# Designing a minibinder against the phosphocarrier protein HPr

A histidine in a surface loop is the signature residue of this site: it is where HPr carries a phosphoryl group in the bacterial sugar phosphotransferase system. The target here was HPr from Lachnospiraceae, and the binder was a helical miniprotein of 94 residues.

Target sequence: MVERNVTILNKLGMHARASSKFVSFVYKFKCDITIIKDNKQANAKSILNLLMMSLNCGSEVTIRVEGQDEEEVLNNVINYIENMTD

Starting binder: GDEEEEEIQELFEILNDKKIQKLVNKLIFKLFKVADKKKGGDEDVEEEIEKIFKKYAIKLAKEIAKNYKVKKNKFFKLLYKFIYKEYVEEFLKV

The two are predicted to dock like this:
């Protein structure tokens, strides 16, 4: 299990369109991927779960990855989040 | 109030089931595609949304019944209220 902090930088945050694209990206990984903010946790492979987190621009979250190639998967997910666009 | 919060937490647990998660994600993806067609001038968007939602509600009810004791109409009501309010309204017009 590996974790790293990242900040949501795109202006609209993890709203409907961004969340849908993010889930499509992470769905290919076999790892369990969890997004954590303020004691709330979301399954990164669930669009509905992400929307309920209300992750706005400026939100600092922890990405937790557990499974096969977890270090590589974490790096990919962090890079994706850092480069999200609206 | 408090009953809705408990039902939402139960929904979170059900959404961790991989088959249910896939069905809900697919529902949201299809609703998203229909909303994109609205910008193209398709006036039947609301009817198509209701058809898609009804189709997946049946699929979800069947899958949930395998492992969970949740009343069918209560689950459908909660799912429709949450997804329609939080996702479809935001995307279609906001």
């Amino acid at each position: 299990m590996v974790e790293r902090n990242v900040t949501i930088l795109n202006k609209l945050g993890m709203h409907a369109r961004a969340s849908s694209k993010f889930v499509s990206f992470v769905y290919k990984f076999k790892c369990d991927i969890t997004i954590i903010k303020d004691n709330k946790q979301a399954n990164a492979k669930s669009i509905l779960n992400l929307l309920m987190m209300s992750l706005n621009c400026g939100s600092e979250v922890t990405i937790r990855v557990e499974g096969q190639d977890e270090e590589e998967v974490l790096n990919n997910v962090i890079n994706y989040i850092e480069n999200m666009t609206d | 109030g408090d009953e809705e919060e408990e039902e939402i937490q139960e929904l979170f647990e059900i959404l961790n089931d991989k088959k249910i998660q896939k069905l809900v994600n697919k529902l949201i993806f299809k609703l998203f595609k229909v909303a994109d067609k609205k910008k193209g001038g398709d006036e039947d968007v609301e009817e198509e949304i209701e058809k898609i939602f009804k189709k997946y509600a049946i699929k979800l009810a069947k899958e949930i019944a395998k492992n969970y004791k949740v009343k069918k109409n209560k689950f459908f009501k909660l799912l429709y209220k949450f997804i329609y309010k939080e996702y479809v309204e935001e995307f279609l017009k906001v």

That histidine, target H15, lies beside a helix bearing R17, S20 and K21, while a second helix presents the hydrophobic I47, L48, L51 and M52. A script chose the changes, applying each step to the current lead, initially the starting binder. All structures were computed, and each effect came from comparing predicted interfaces, with nothing measured.

## Step 1: L11->F and N16->L

When L11->F and N16->L were introduced, what we saw was far looser predicted binding. Both sit in binder helix 1, where L11 had only grazed target L48 and N16 target N43. The variant could not be placed reliably on the target, and neither change could be blamed individually.

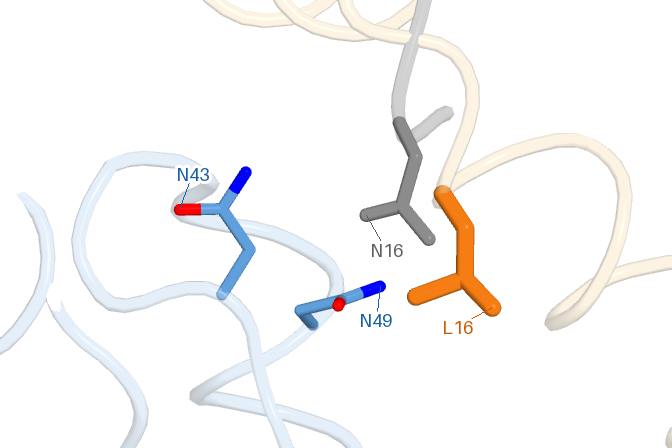
Binder N16->L with target N43 and N49, showing the old side chain in gray, the new one in orange and target residues in blue. In every panel, a dashed line is a polar contact in that particular model; the discussion ignores those that don't recur across predictions.

## Step 2: Q21->A

Basically, Q21->A pushed predicted binding nowhere. In binder helix 2, Q21 had rested against target loop residues K45 and S46, whereas alanine only brushed N43 and S46. Binder F12 and L15 picked up target M53 and N49, respectively, which may have offset the loss. The lead kept Q21.

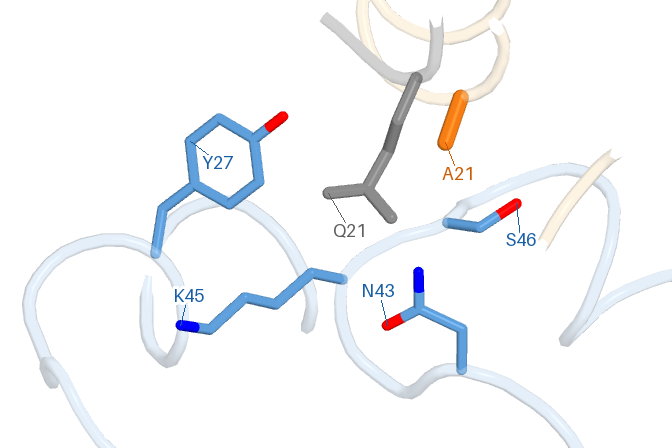
Binder Q21->A with target Y27, N43, K45 and S46.

## Step 3: Q21->D and N25->Y

With Q21->D and N25->Y, the binder was predicted to hold the target about as firmly. N25, also in helix 2, had hydrogen-bonded to the backbone of target K45 and I47. The pose shifted, with Y25 lying against target S20 and V23, and D21 bonding to S46 and the backbone of I47 and L48. One backbone anchor seemed to replace another, and neither change was kept.

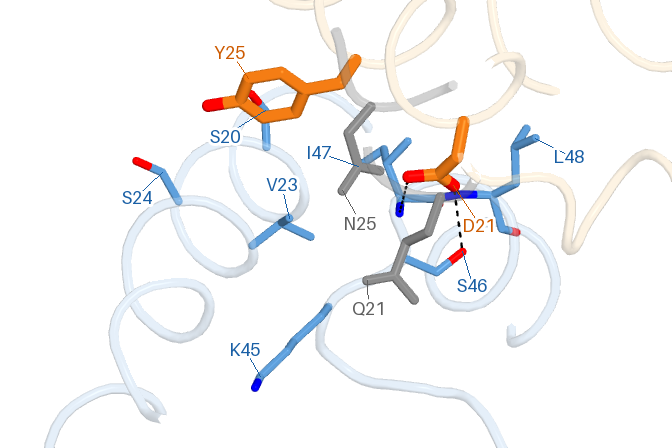
Binder N25->Y and Q21->D with target S20, V23, S24, K45, S46, I47 and L48.

## Step 4: L79->I

The L79->I variant was expected to bind about as well as the current lead. L79, in binder helix 4, had been at the very edge of target L48, and isoleucine made no lasting contact. Although binder E90 gained a hydrogen bond to the target A16 backbone, the lead stayed as it was.

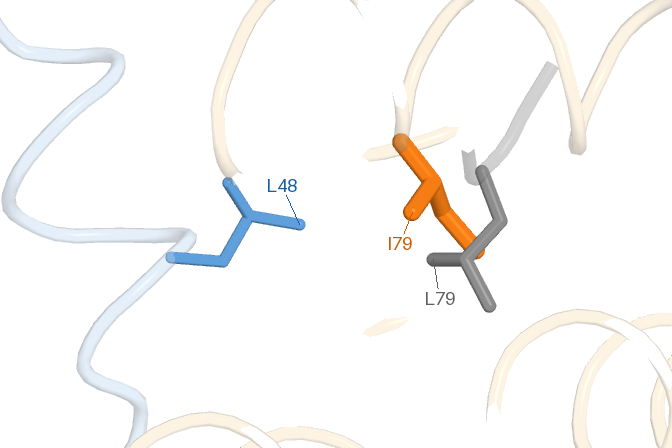
Binder L79->I with target L48.

## Step 5: E90->D

So, E90->D versus the current lead: they were predicted to bind about the same. Near the end of binder helix 4, E90 had skimmed target H15. The shorter aspartate settled against A16 and hydrogen-bonded to its backbone, but an exposed bond may gain little over bonding to water. It was not carried forward.

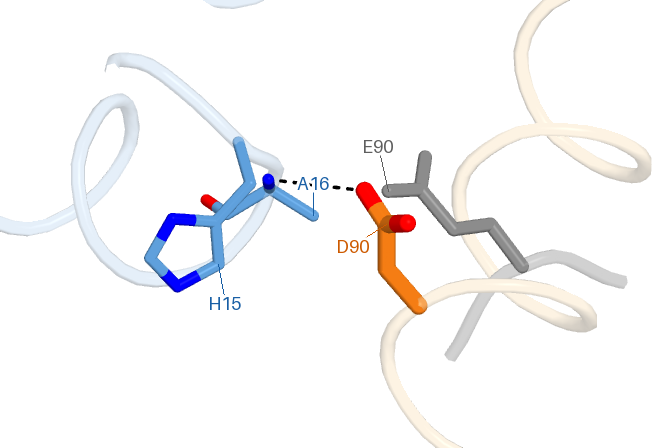
Binder E90->D with target H15 and A16.

## Step 6: F32->D and E90->S

Introducing F32->D and E90->S gave tighter predicted binding. In binder helix 2, F32 had simply leaned on target R17. Aspartate kept that contact, added a salt bridge to it and hydrogen-bonded to S20, while S90 had no persistent contact. A carboxylate suits this basic, polar patch, so D32 was the likelier contributor, though it was not tested alone. Both changes entered the lead.

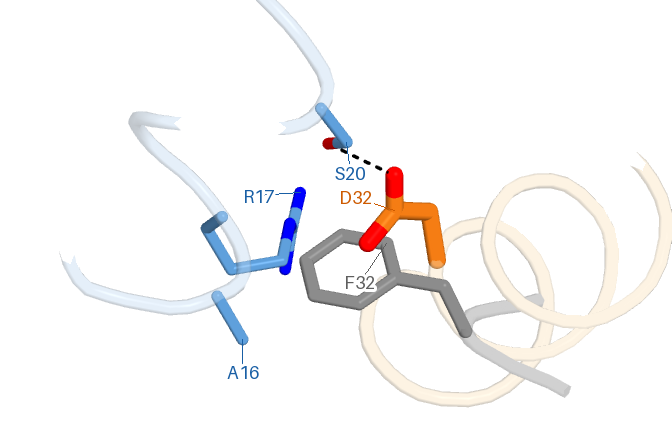
Binder F32->D with target A16, R17 and S20.

## Step 7: D32->Q and L78->F

Basically, D32->Q with L78->F pushed predicted binding sharply downward. Neutral Q32 lost the salt bridge to target R17 and the hydrogen bond to S20, and binder D36 lost its R17 bridge too. In helix 4, position 78 switched from target M52 to L48. The missing charge was a plausible cause, but the bulkier F78 could have shared the blame. Both were discarded.

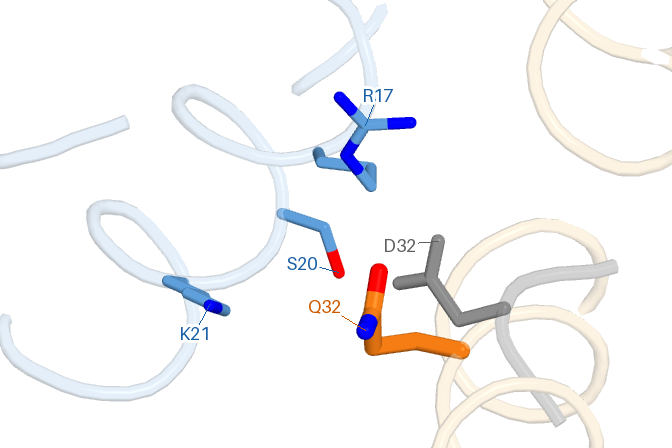
Binder D32->Q with target R17, S20 and K21.

## Step 8: E86->D

With E86->D, the modelled binder held the target less firmly. Either acid at this helix 4 position made only glancing contact with target A16, so the contacts did not explain the drop. Aspartate has less reach and is a poorer helix former, either of which might have mattered. E86 stayed.

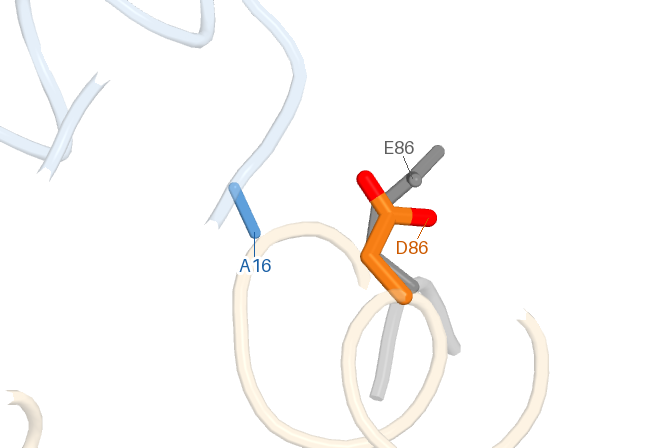
Binder E86->D with target A16.

## Step 9: N16->D and L79->F

The variant with N16->D and L79->F was predicted to bind less avidly than the current lead. Binder position 16 remained on the fringe of target N49, and F79 gave up the faint contact with L48. Binder L15 and F29 even gained packing, on target L48 and S24, leaving no clear reason for the decline. The pair was dropped.

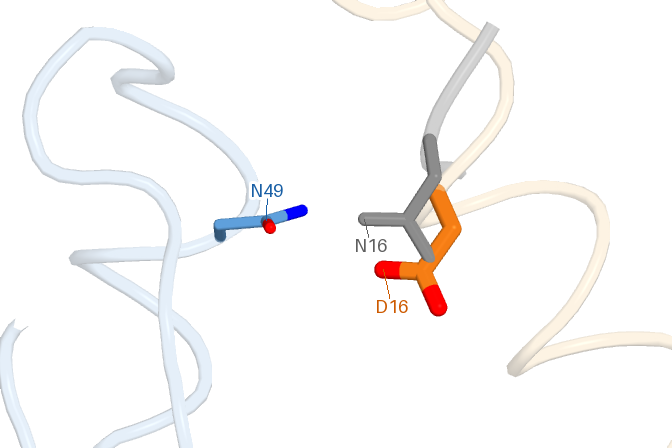
Binder N16->D with target N49.

## Step 10: N16->L and F91->H

So, N16->L plus F91->H versus the current lead: the variant was predicted to bind far more weakly. Binder N16 had been just within reach of target N49, and F91, in helix 4, had lain against R17. No dependable pose emerged, and the lead was unchanged. Both variants containing L16 had now lost their pose, which made it a suspect, although each carried a second change.

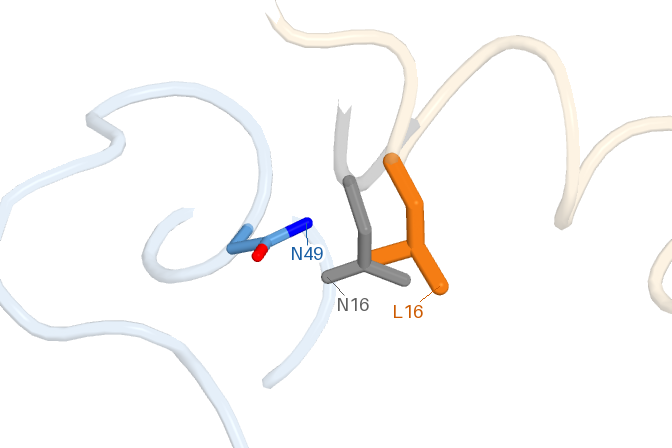
Binder N16->L with target N49.

## Step 11: F29->A

When F29->A went in, the prediction was looser binding. The ring of F29, in binder helix 2, had covered target I47. Alanine could not keep that contact, and binder N25 also stopped packing against I47. This hydrophobic patch apparently needed a larger side chain, so F29 was retained.

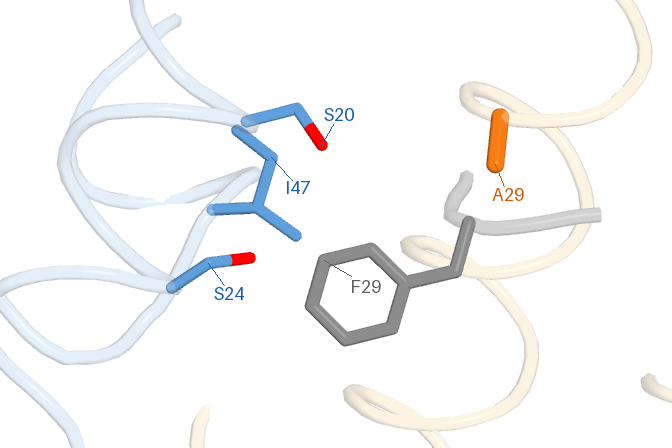
Binder F29->A with target S20, S24 and I47.

## Step 12: L15->N and F82->L

Basically, L15->N with F82->L pushed predicted binding upward. Binder L15, in helix 1, had only packed against target M52. Asparagine preserved that and added hydrogen bonding to N49, including a backbone bond, a natural fit for neighboring amides. In helix 4, L82 kept target L51 but let go of M52.

Elsewhere, binder F29 reached target Y27, I83 moved from L48 to L51, and E86 hydrogen-bonded to H15. The gain could not be assigned to either change alone, and both joined the lead.

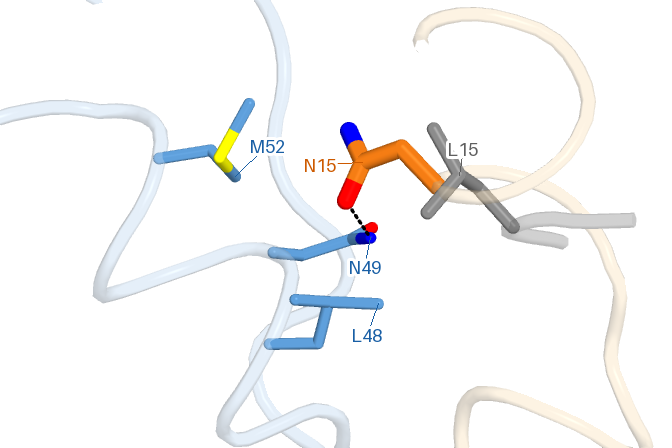
Binder L15->N with target L48, N49 and M52.

## Step 13: Y87->K and F91->N

With Y87->K and F91->N, the binder was expected to hold the target far less firmly. In binder helix 4, Y87 had lain against target R17, with F91 at its margin. The variant had no trustworthy pose and was set aside. Removing both rings while placing a positive charge near arginine probably made a poor match.

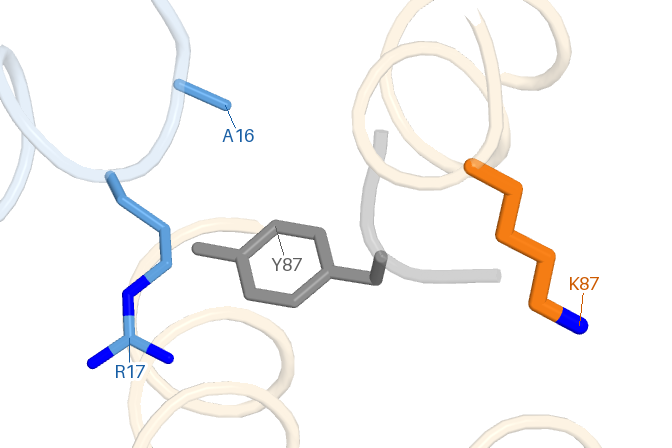
Binder Y87->K, laid onto the earlier design's pose, with target A16 and R17.

## Step 14: I28->V

The I28->V variant was predicted to bind more avidly than the current lead. Valine, in binder helix 2, still packed against target I47. The new contacts were nearby: binder F29 reached target V23, and D32 and D36 formed salt bridges to K21. Trimming a methyl group may have let the helix seat better while keeping this position hydrophobic. V28 was carried forward.

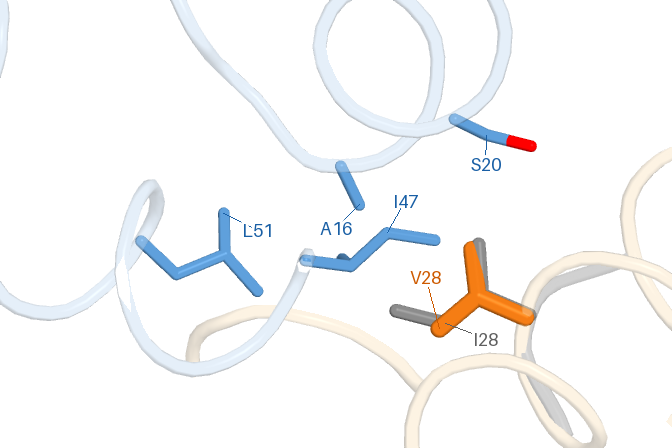
Binder I28->V with target A16, S20, I47 and L51.

## Step 15: F12->L and Y87->F

So, F12->L plus Y87->F versus the current lead: predicted binding was about the same. Binder F12, in helix 1, no longer had a stable target contact, and leucine made none either. F87 lay against target R17 as tyrosine had, suggesting that the hydroxyl was dispensable. Neither change was adopted.

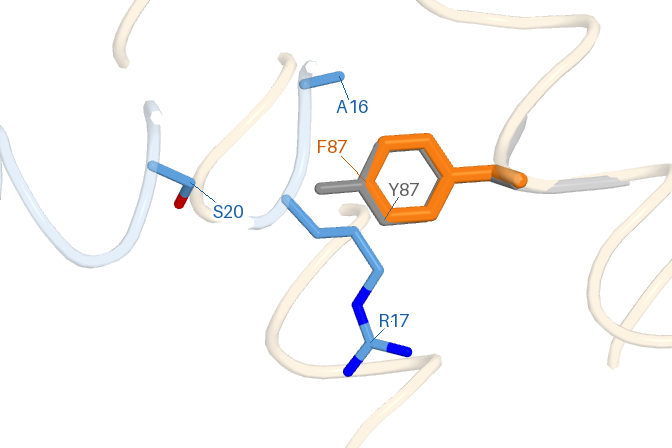
Binder Y87->F with target A16, R17 and S20.

## Step 16: N15->D and K18->Y

Introducing N15->D and K18->Y gave much looser predicted binding. Binder D15 still hydrogen-bonded to target N49 and reached S46 and L48, but lost the backbone bond and the packing against N49 and M52. In helix 2, Y18 gave up lysine's slight contact with target N43.

Binder Q21 and D32 also lost their hydrogen bonds to target N43 and S20, and V24 left L48. A charge beside hydrophobic residues may have unsettled the interface, though Y18 could not be ruled out. Both were rejected.

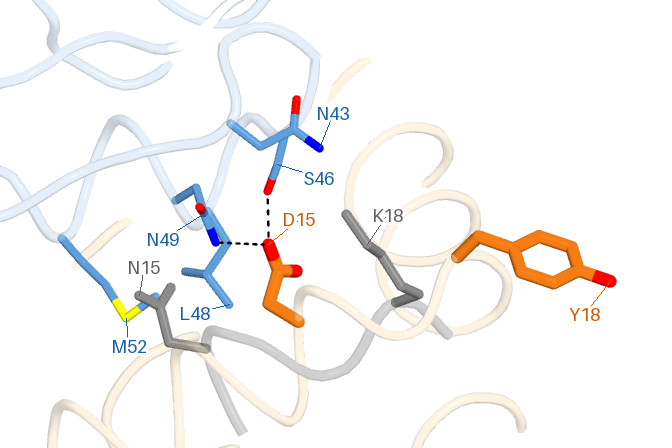
Binder N15->D and K18->Y with target N43, S46, L48, N49 and M52.

## Step 17: K72->Y and Y87->F

Basically, K72->Y with Y87->F left predicted binding where it was. Position 72, in binder helix 4, made no regular target contact with either side chain, and F87 again preserved the packing against target R17. Binder V28 gained contact with target A16 without evident benefit, so the lead stood.

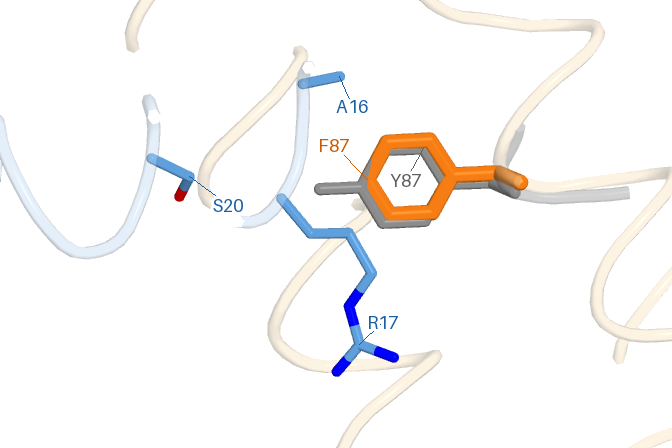
Binder Y87->F with target A16, R17 and S20.

## Step 18: V28->K

With V28->K, the binder was predicted to hold the target far less firmly. Binder V28 had sat against target I47, and with lysine there the complex had no credible pose. A long, charged side chain was presumably hard to accommodate on this hydrophobic surface, so V28 remained.

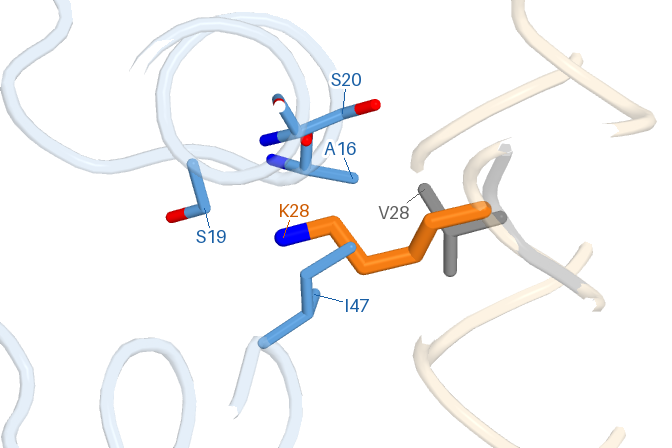
Binder V28->K, laid onto the earlier design's pose, with target A16, S19, S20 and I47.

## The final design and what HPr wants

The best design came from step 14 and combined L15->N, I28->V, F32->D, F82->L and E90->S. Its interface was predicted with confidence, and its computed binding was far better than that of the start.

Final binder: GDEEEEEIQELFEINNDKKIQKLVNKLVFKLDKVADKKKGGDEDVEEEIEKIFKKYAIKLAKEIAKNYKVKKNKFFKLLYKLIYKEYVESFLKV

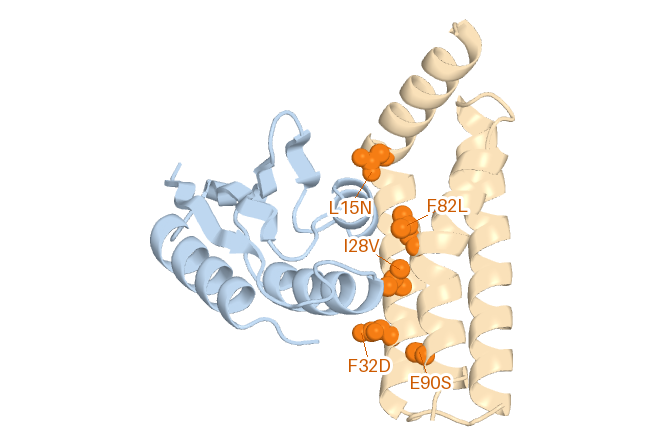
The whole final complex, with the target in pale blue, the binder in pale orange and side chains that differ from the start as orange spheres.

The predictions favored hydrophobic cover for the target's nonpolar helix. Target I47 was best served by a small branched residue at binder position 28 and a large ring at 29, which also reached V23 and Y27. Binder V24 and F75 covered target L48, L78 covered M52, and L82 and I83 covered L51.

Around that core, the favored design had acids at binder positions 32 and 36 for target R17 and K21, an aromatic ring at 87 against R17, and glutamate at 86 for H15 and the adjoining backbone. Binder N15 paired with target N49, and N25 bonded to the backbone of K45 and I47, while positions 21 and 90 tolerated substitution.

The clearest things to avoid, each tested alone, were lysine at binder position 28, alanine at 29 and aspartate at 86. With less certainty, since the changes came in pairs, the predictions also argued against removing the charge at 32, adding one at 15, replacing N16, or stripping the rings from 87 and 91.